# Reviewing a minibinder against the copper-sensing repressor CsoR

A lone tyrosine near the C-terminus was the only aromatic residue in the binding site on CsoR, a copper-sensing transcriptional repressor from Pirellulaceae. Beside it stretched a helical surface of leucines and isoleucines, bordered by charged side chains. All structures and binding changes described here were predicted by computation, and none was observed in an experiment.

Target sequence: MLSDEDKKKMTNRLRRVVGQVEAVGRMIEADNECVDILMQLSAATGALGKIGEIVLEDHLKASITKTLNNRDPADRQAEIEELIALLRKYADV

Starting binder, 65 residues: DLQERAERLLIELGRIADEFYELVRSGRPPSSPDVERLLRDPESFVEEVIDEIIEVWREMFREGR

Backbone model:
Amino acid sequence: MLSDEDKKKMTNRLRRVVGQVEAVGRMIEADNECVDILMQLSAATGALGKIGEIVLEDHLKASITKTLNNRDPADRQAEIEELIALLRKYADV
Amino acid sequence: DLQERAERLLIELGRIADEFYELVRSGRPPSSPDVERLLRDPESFVEEVIDEIIEVWREMFREGR
């Protein structure tokens, strides 16, 4: 679970990405050059990917530590299966 | 297949954890380098597993474009 401080940091990162996406929209309306629009869109995509990476890393740290400290093999297996399901859900979107 | 690789890494984590608890209970020496690393430095081992999974996720994210 993310702390309140971590939630604020992540929300701020996401707000910046929203601003970048909105800027792409304005560039399209203003008939900006295709290369410039694509560069801005690529930057927004990269920033969004970084947010996803941070969220996943934080979740993995908590989940793997919990799994390794759980002495019940059935609970460990269930926790591993939940992580696999998370990865499958992302790939299917 | 990148998704299959990530799933195999997680399955291996479970297998390594199972062997870790068995070796601790029995007192026998580790049967593999991965279990030995977990016994010596659990935090470093966890970081390595996470880094591998994050790298696979990065590839999946870029290919999803």

The binder's helix 1 lay along the target from I64 to A91, while its helix 3 mainly covered target G49 to I64. Each mutant was made from the best design so far and compared with it.

## E7W and L13Y

In helix 1, E7 touched target I84 and formed a salt bridge with R88, while L13 rested on target I64 and I80. Predicted binding was reduced. No reliable pose emerged, but losing the charge pair or burying a hydroxyl could have been costly.

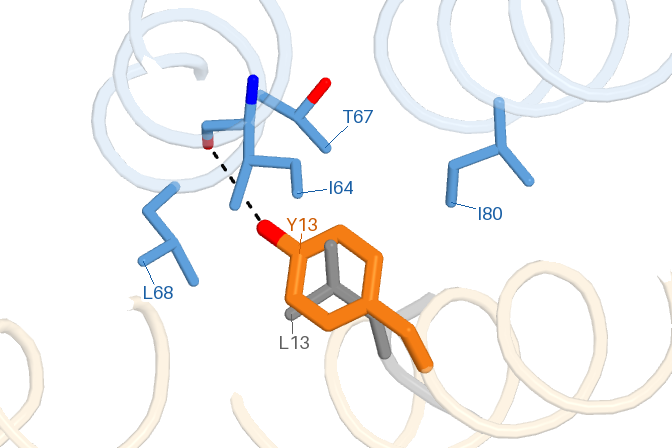
L13Y beside target I64, T67, L68 and I80, with the old side chain gray, the new one orange and target residues blue. Dashes in these pictures mark polar contacts in a single prediction; the text follows the consensus of the predictions, so the two can differ.

## I11Y and I54H

Binder I11 contacted target I84, and I54 in helix 3 sat among target E53, L56, E57 and L60. This mutant was expected to be a weaker binder. Its placement was uncertain, though polar rings may have fitted poorly where isoleucines had packed.

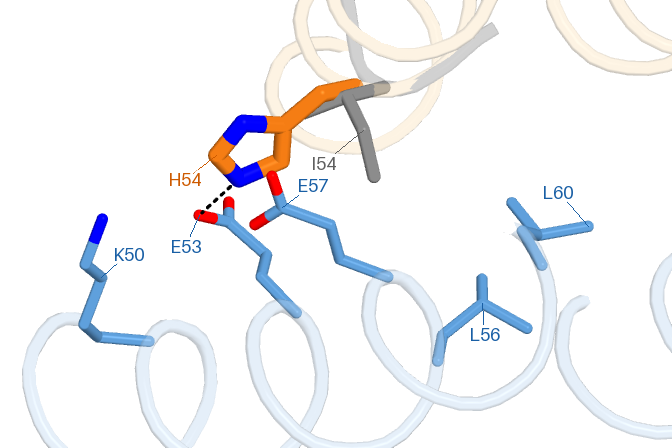
I54H with target K50, E53, L56, E57 and L60.

## A6L and I54Y

A6 in helix 1 grazed target L87, while I54 filled the patch around target L56 and L60. The pair gave a predicted loss and no dependable structure. Either larger side chain might have crowded the interface.

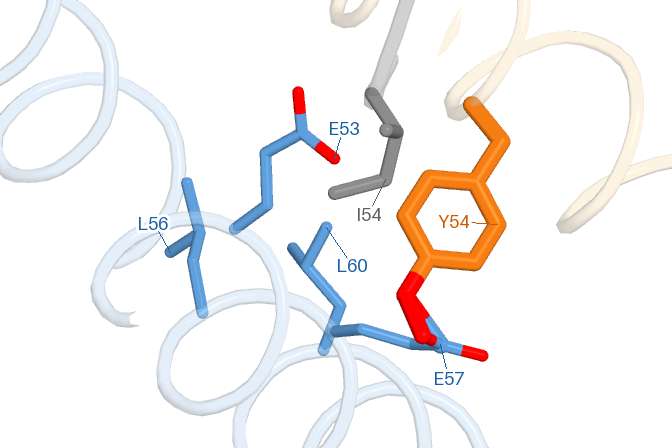
I54Y among target E53, L56, E57 and L60.

## A17Q and V46Y

A17 in helix 1 lightly touched target L68 and R76, and V46 in helix 3 leaned on target I64. These edits were expected to hurt. The geometry was unresolved, so a tyrosine too bulky for the valine's space was only one possible cause.

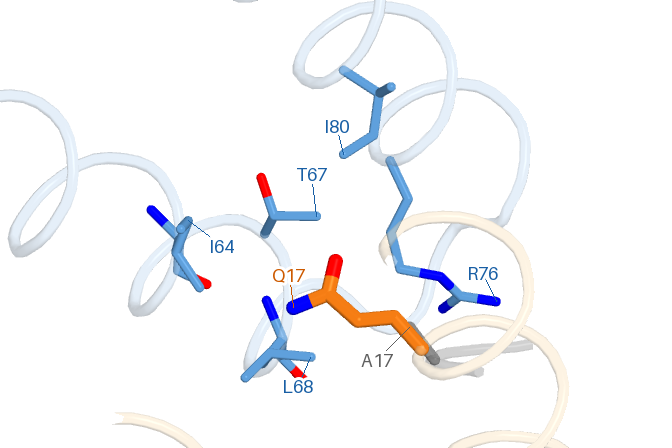
A17Q laid onto the earlier pose, near target I64, T67, L68, R76 and I80.

## L13F, L38K, R58M and F61L

L13 contacted target I64 and I80, and L38 in helix 2 brushed target L68. In helix 3, R58 paired with target E53 and F61 covered target G49. Predicted binding fell, with no trustworthy pose. Removing a salt bridge or bringing a charge toward target L68 may have contributed.

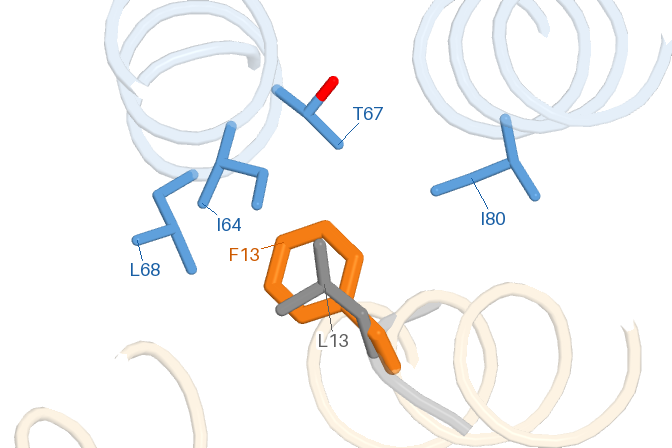
L13F beside target I64, T67, L68 and I80.

## I11M, A17W, D18E and R65T

I11 met target I84, A17 skimmed target L68 and R76, and D18 formed a salt bridge with that arginine. The binder's terminal R65 had no stable partner. The result was a predicted loss. Although the complex could not be placed reliably, tryptophan might have crowded the neighbouring charge pair.

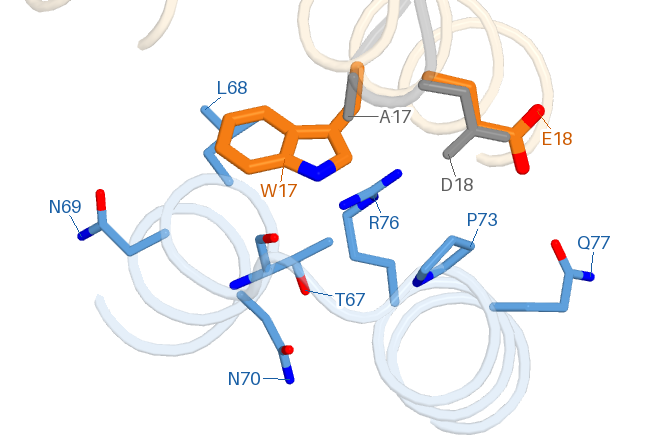
A17W and D18E laid onto the earlier pose, near target T67, L68, P73 and R76.

## Q3D, D18E, V49I and M60F

Q3 lay against target R88 and A91, and D18 paired with target R76. In helix 3, V49 just reached target I64, and M60 grazed target Y90 and A91. Weaker binding was predicted, and no reliable contacts were available to explain it.

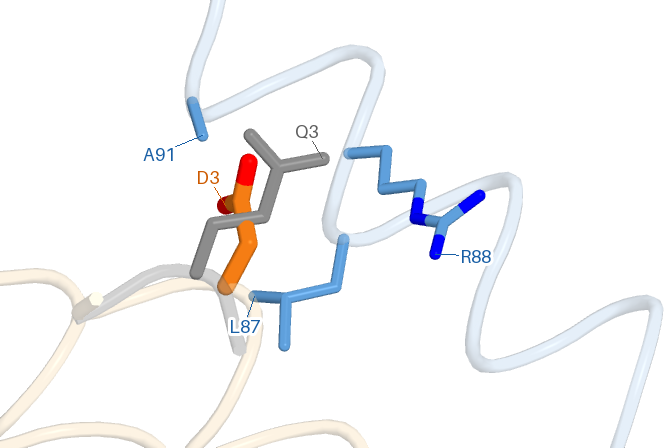
Q3D near target L87, R88 and A91.

## Q3K and F61A

Q3 touched target R88 and A91, while F61 covered target G49. Predicted binding was essentially unchanged, so the start remained the best design so far. K3 kept target A91 and formed a salt bridge with D92, binder A61 made no lasting contact, and I53 gained target L87. Gains and losses may have cancelled.

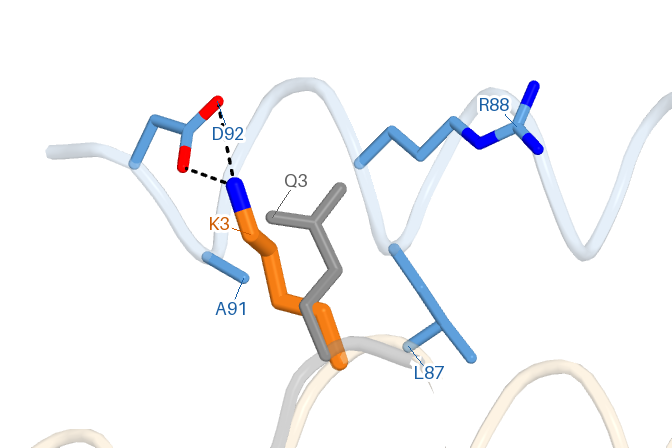
Q3K with target L87, R88, A91 and D92.

## A6E and D18E

A6 lay at the edge of target L87, and D18 paired with target R76. The combination was expected to hurt, and its pose was uncertain. A carboxylate beside leucine may have been unfavorable, or glutamate may have been too long at position 18, as all three D18E mutants had predicted losses.

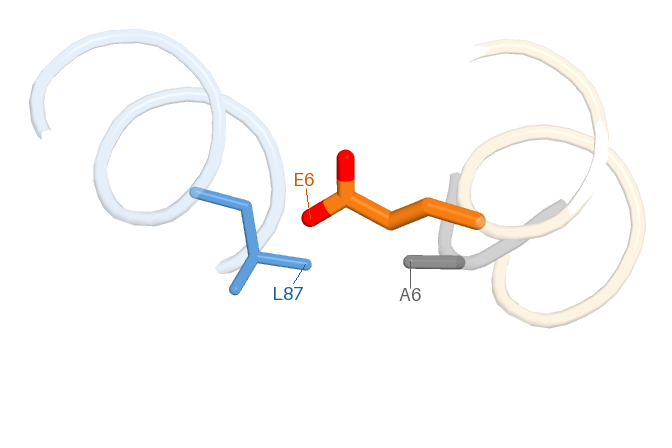
A6E laid onto the earlier pose, beside target L87.

## I50V and F61R

In helix 3, I50 rested on target L60 and K61, and F61 on target G49. Predicted binding improved, and both edits were carried forward. V50 kept its partners and added target E57, while R61 still touched target G49. Binder A17, F45 and I53 gained packing against target R76, L68 and L87, respectively. The smaller valine may have let the helices settle closer, though arginine could also have suited the acidic surroundings.

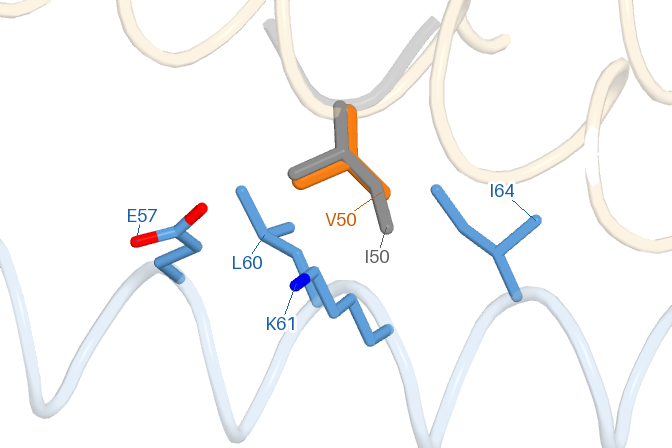
I50V among target E57, L60, K61 and I64.

## I11V and R61L

I11 contacted target I84, and the new R61 lay against target G49. This mutant showed a predicted loss and was set aside. V11 only grazed target I80 and I84, and L61 had no consistent partner, suggesting that both replacements lacked the reach to maintain packing.

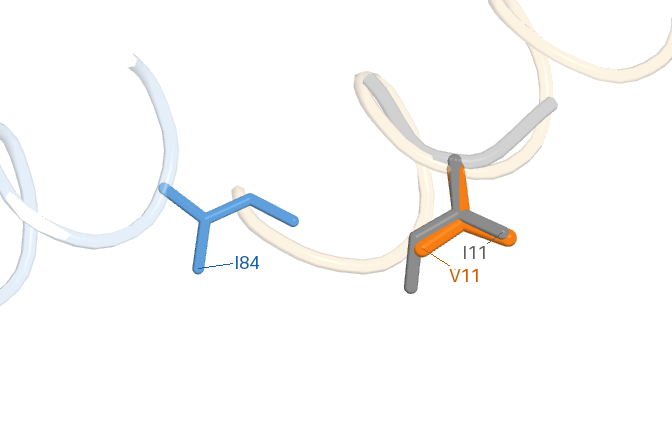
I11V beside target I84.

## Q3M and L13F

Q3 touched target R88 and A91, while L13 now lay on target I64 and L68. A predicted gain made this the best design so far. M3 packed against target L87 and R88, and F13 spanned target I64, T67, L68 and I80, although binder A17 and F45 lost their recent packing. Broader nonpolar coverage probably helped. L13F had also appeared in a losing combination, so its companions evidently mattered.

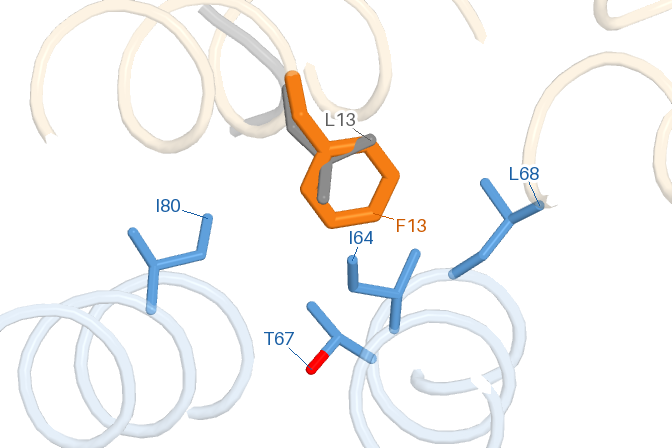
L13F with target I64, T67, L68 and I80.

## I11V and L38F

I11 rested on target I84, and L38 on target L68. Predicted binding was reduced, and neither edit was kept. F38 retained its partner, but V11 scarcely reached target I84 and binder W57 lost target A91. Shortening position 11 again seemed to sacrifice useful packing.

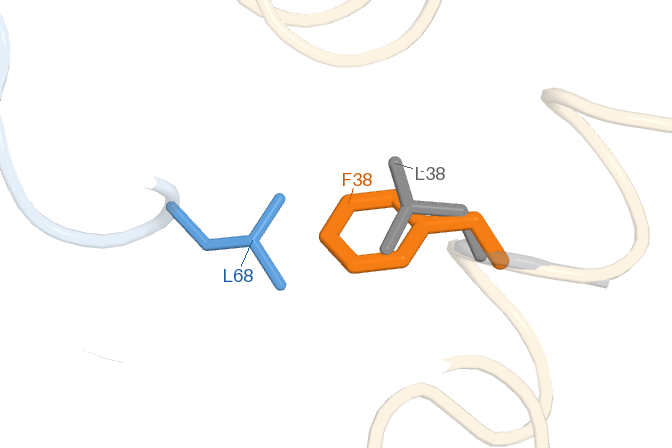
L38F beside target L68.

## W57H and G64N

Late in helix 3, W57 lay among target L56, L87, Y90 and A91, while G64 had no stable contact. The mutant was expected to be a stronger binder and was carried forward. H57 kept target L56 and A91 and hydrogen-bonded to the backbone of Y90 and V93. Binder N64 and R61 both reached target D92, and R61 formed a salt bridge with target E53. Polar groups apparently suited the target's acidic tail and accessible backbone.

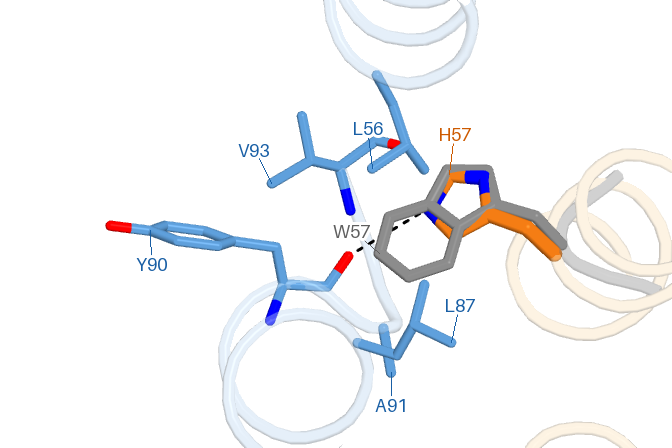
W57H among target L56, L87, Y90, A91 and V93.

## V46A and E47D

V46 leaned on target I64, whereas its neighbour E47 had no regular target partner. Predicted binding stayed about level, and the edits were not retained. A46 only brushed target I64, T65 and L68, but binder V50 picked up target I64, perhaps compensating. D47 remained unengaged.

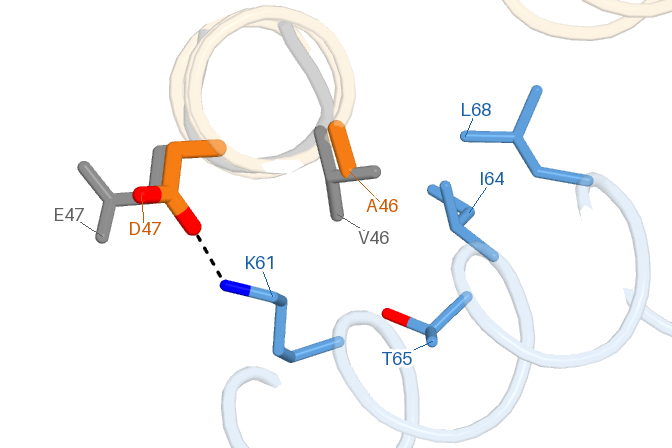
V46A and E47D near target K61, I64, T65 and L68.

## L10E, D18G, V49E and I54F

L10 in helix 1 sat on target L83 and I84, and D18 paired with target R76. V49 grazed target I64, and I54 occupied the patch around target L56 and L60. The predicted loss was large, with no credible pose. Plausible causes included two charges facing nonpolar surface and the loss of a salt bridge to helix-destabilizing glycine.

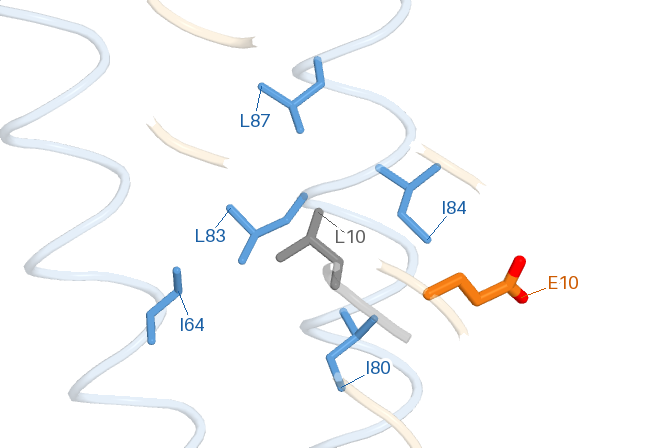
L10E laid onto the earlier pose, with target I64, I80, L83, I84 and L87.

## L10Y, F13Y, D18L and N64R

L10 contacted target L83 and I84, and F13 spanned target I64, T67, L68 and I80. Binder D18 and N64 met target R76 and D92, respectively. Predicted binding dropped sharply, leaving the arrangement unresolved. The tyrosines may have pushed hydroxyls into nonpolar packing, and leucine could not replace the salt bridge.

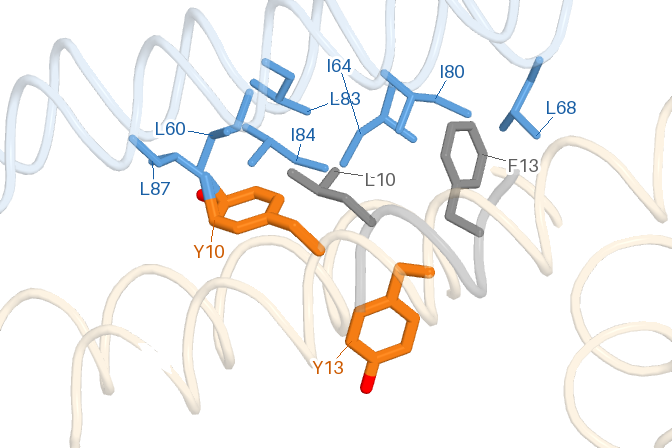
F13Y and L10Y near target I64, L68, I80, L83 and I84.

## A17L, V46A, V49L and I53L

A17 lightly touched target L68 and R76. In helix 3, V46 rested on target I64, V49 just reached it, and I53 contacted target L60 and L87. Together the edits were expected to help, and all were kept. L17 packed against target T67, L68 and R76, while L49 engaged target I64 as A46 receded. L53 retained only target L60, and binder P42 gained target L68. The leucines at 17 and 49 probably filled gaps, though neither was tested alone.

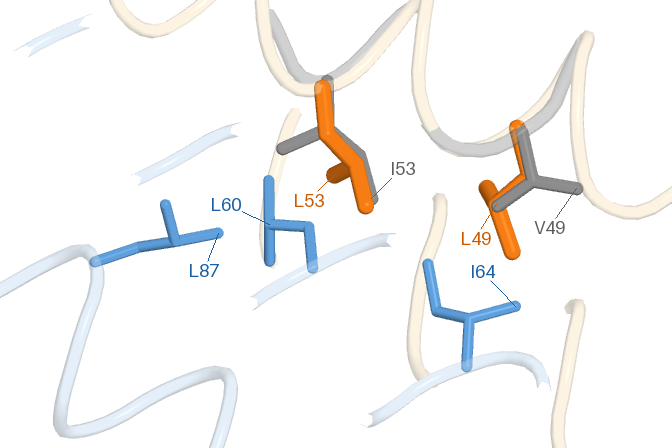
I53L and V49L with target L60, I64 and L87.

## D18Q and Y21L

Late in helix 1, D18 paired with target R76, while Y21 hydrogen-bonded to the backbone of target L68 and lay against N70, R71 and R76. The mutant was expected to be a much weaker binder and was dropped. No dependable pose was found, but removing both the charge and the hydroxyl probably loosened this end of the interface.

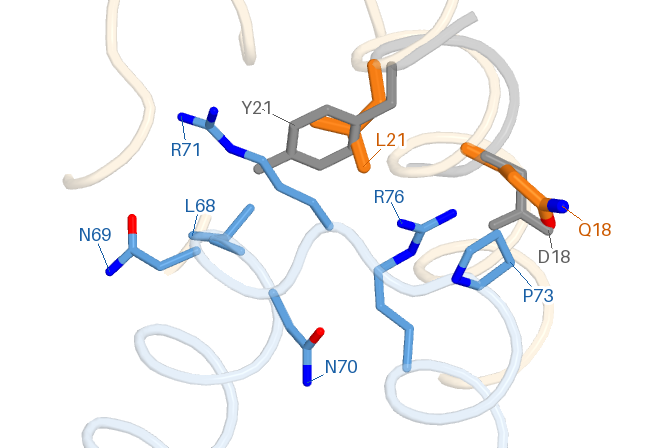
Y21L and D18Q near target L68, N69, N70, R71, P73 and R76.

## The accumulated edits

The best design overall carried Q3M, L13F, A17L, V46A, V49L, I50V, I53L, W57H, F61R and G64N. Its predicted binding was far better than that of the start, and its interface was modelled with confidence.

Final sequence: DLMERAERLLIEFGRILDEFYELVRSGRPPSSPDVERLLRDPESFAEELVDELIEVHREMRRENR

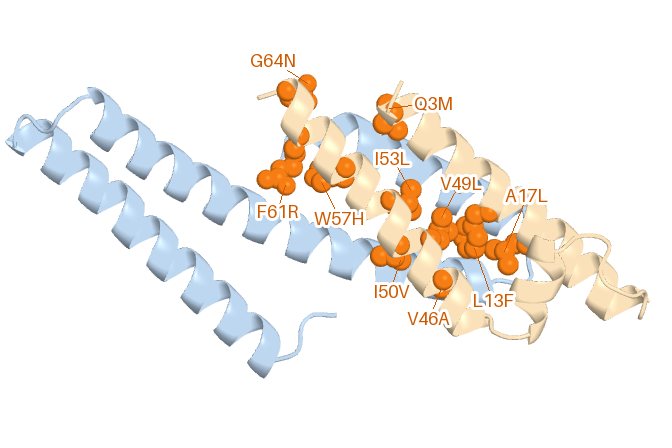
The final complex, with the target pale blue, the binder pale orange and side chains that differ from the start as orange spheres.

## What the target wanted from a binder

The predictions favored a nonpolar centre, although every edit came with others and individual roles remained inferences. Binder L10, F13, L17 and L49 covered target I64, L68, I80, L83 and I84, with M3 extending the cover to target L87. Aliphatic V50, L53 and I54 surrounded target L60.

At the rim, the predictions favored complementary charges: binder E7 and D18 against target R88 and R76, and binder R58 and R61 against target E53. Y21 supplied a hydrogen bond to the target's backbone. Polar H57, R61 and N64 suited the target's tail, although in the final model R61 held the backbone of target V93 and H57's hydrogen bonds were absent.

The changes to avoid were those seen only in predicted losses: replacing D18, even with glutamate, shortening or enlarging I11, putting a ring at position 54, and directing charges or tyrosine hydroxyls into the nonpolar centre.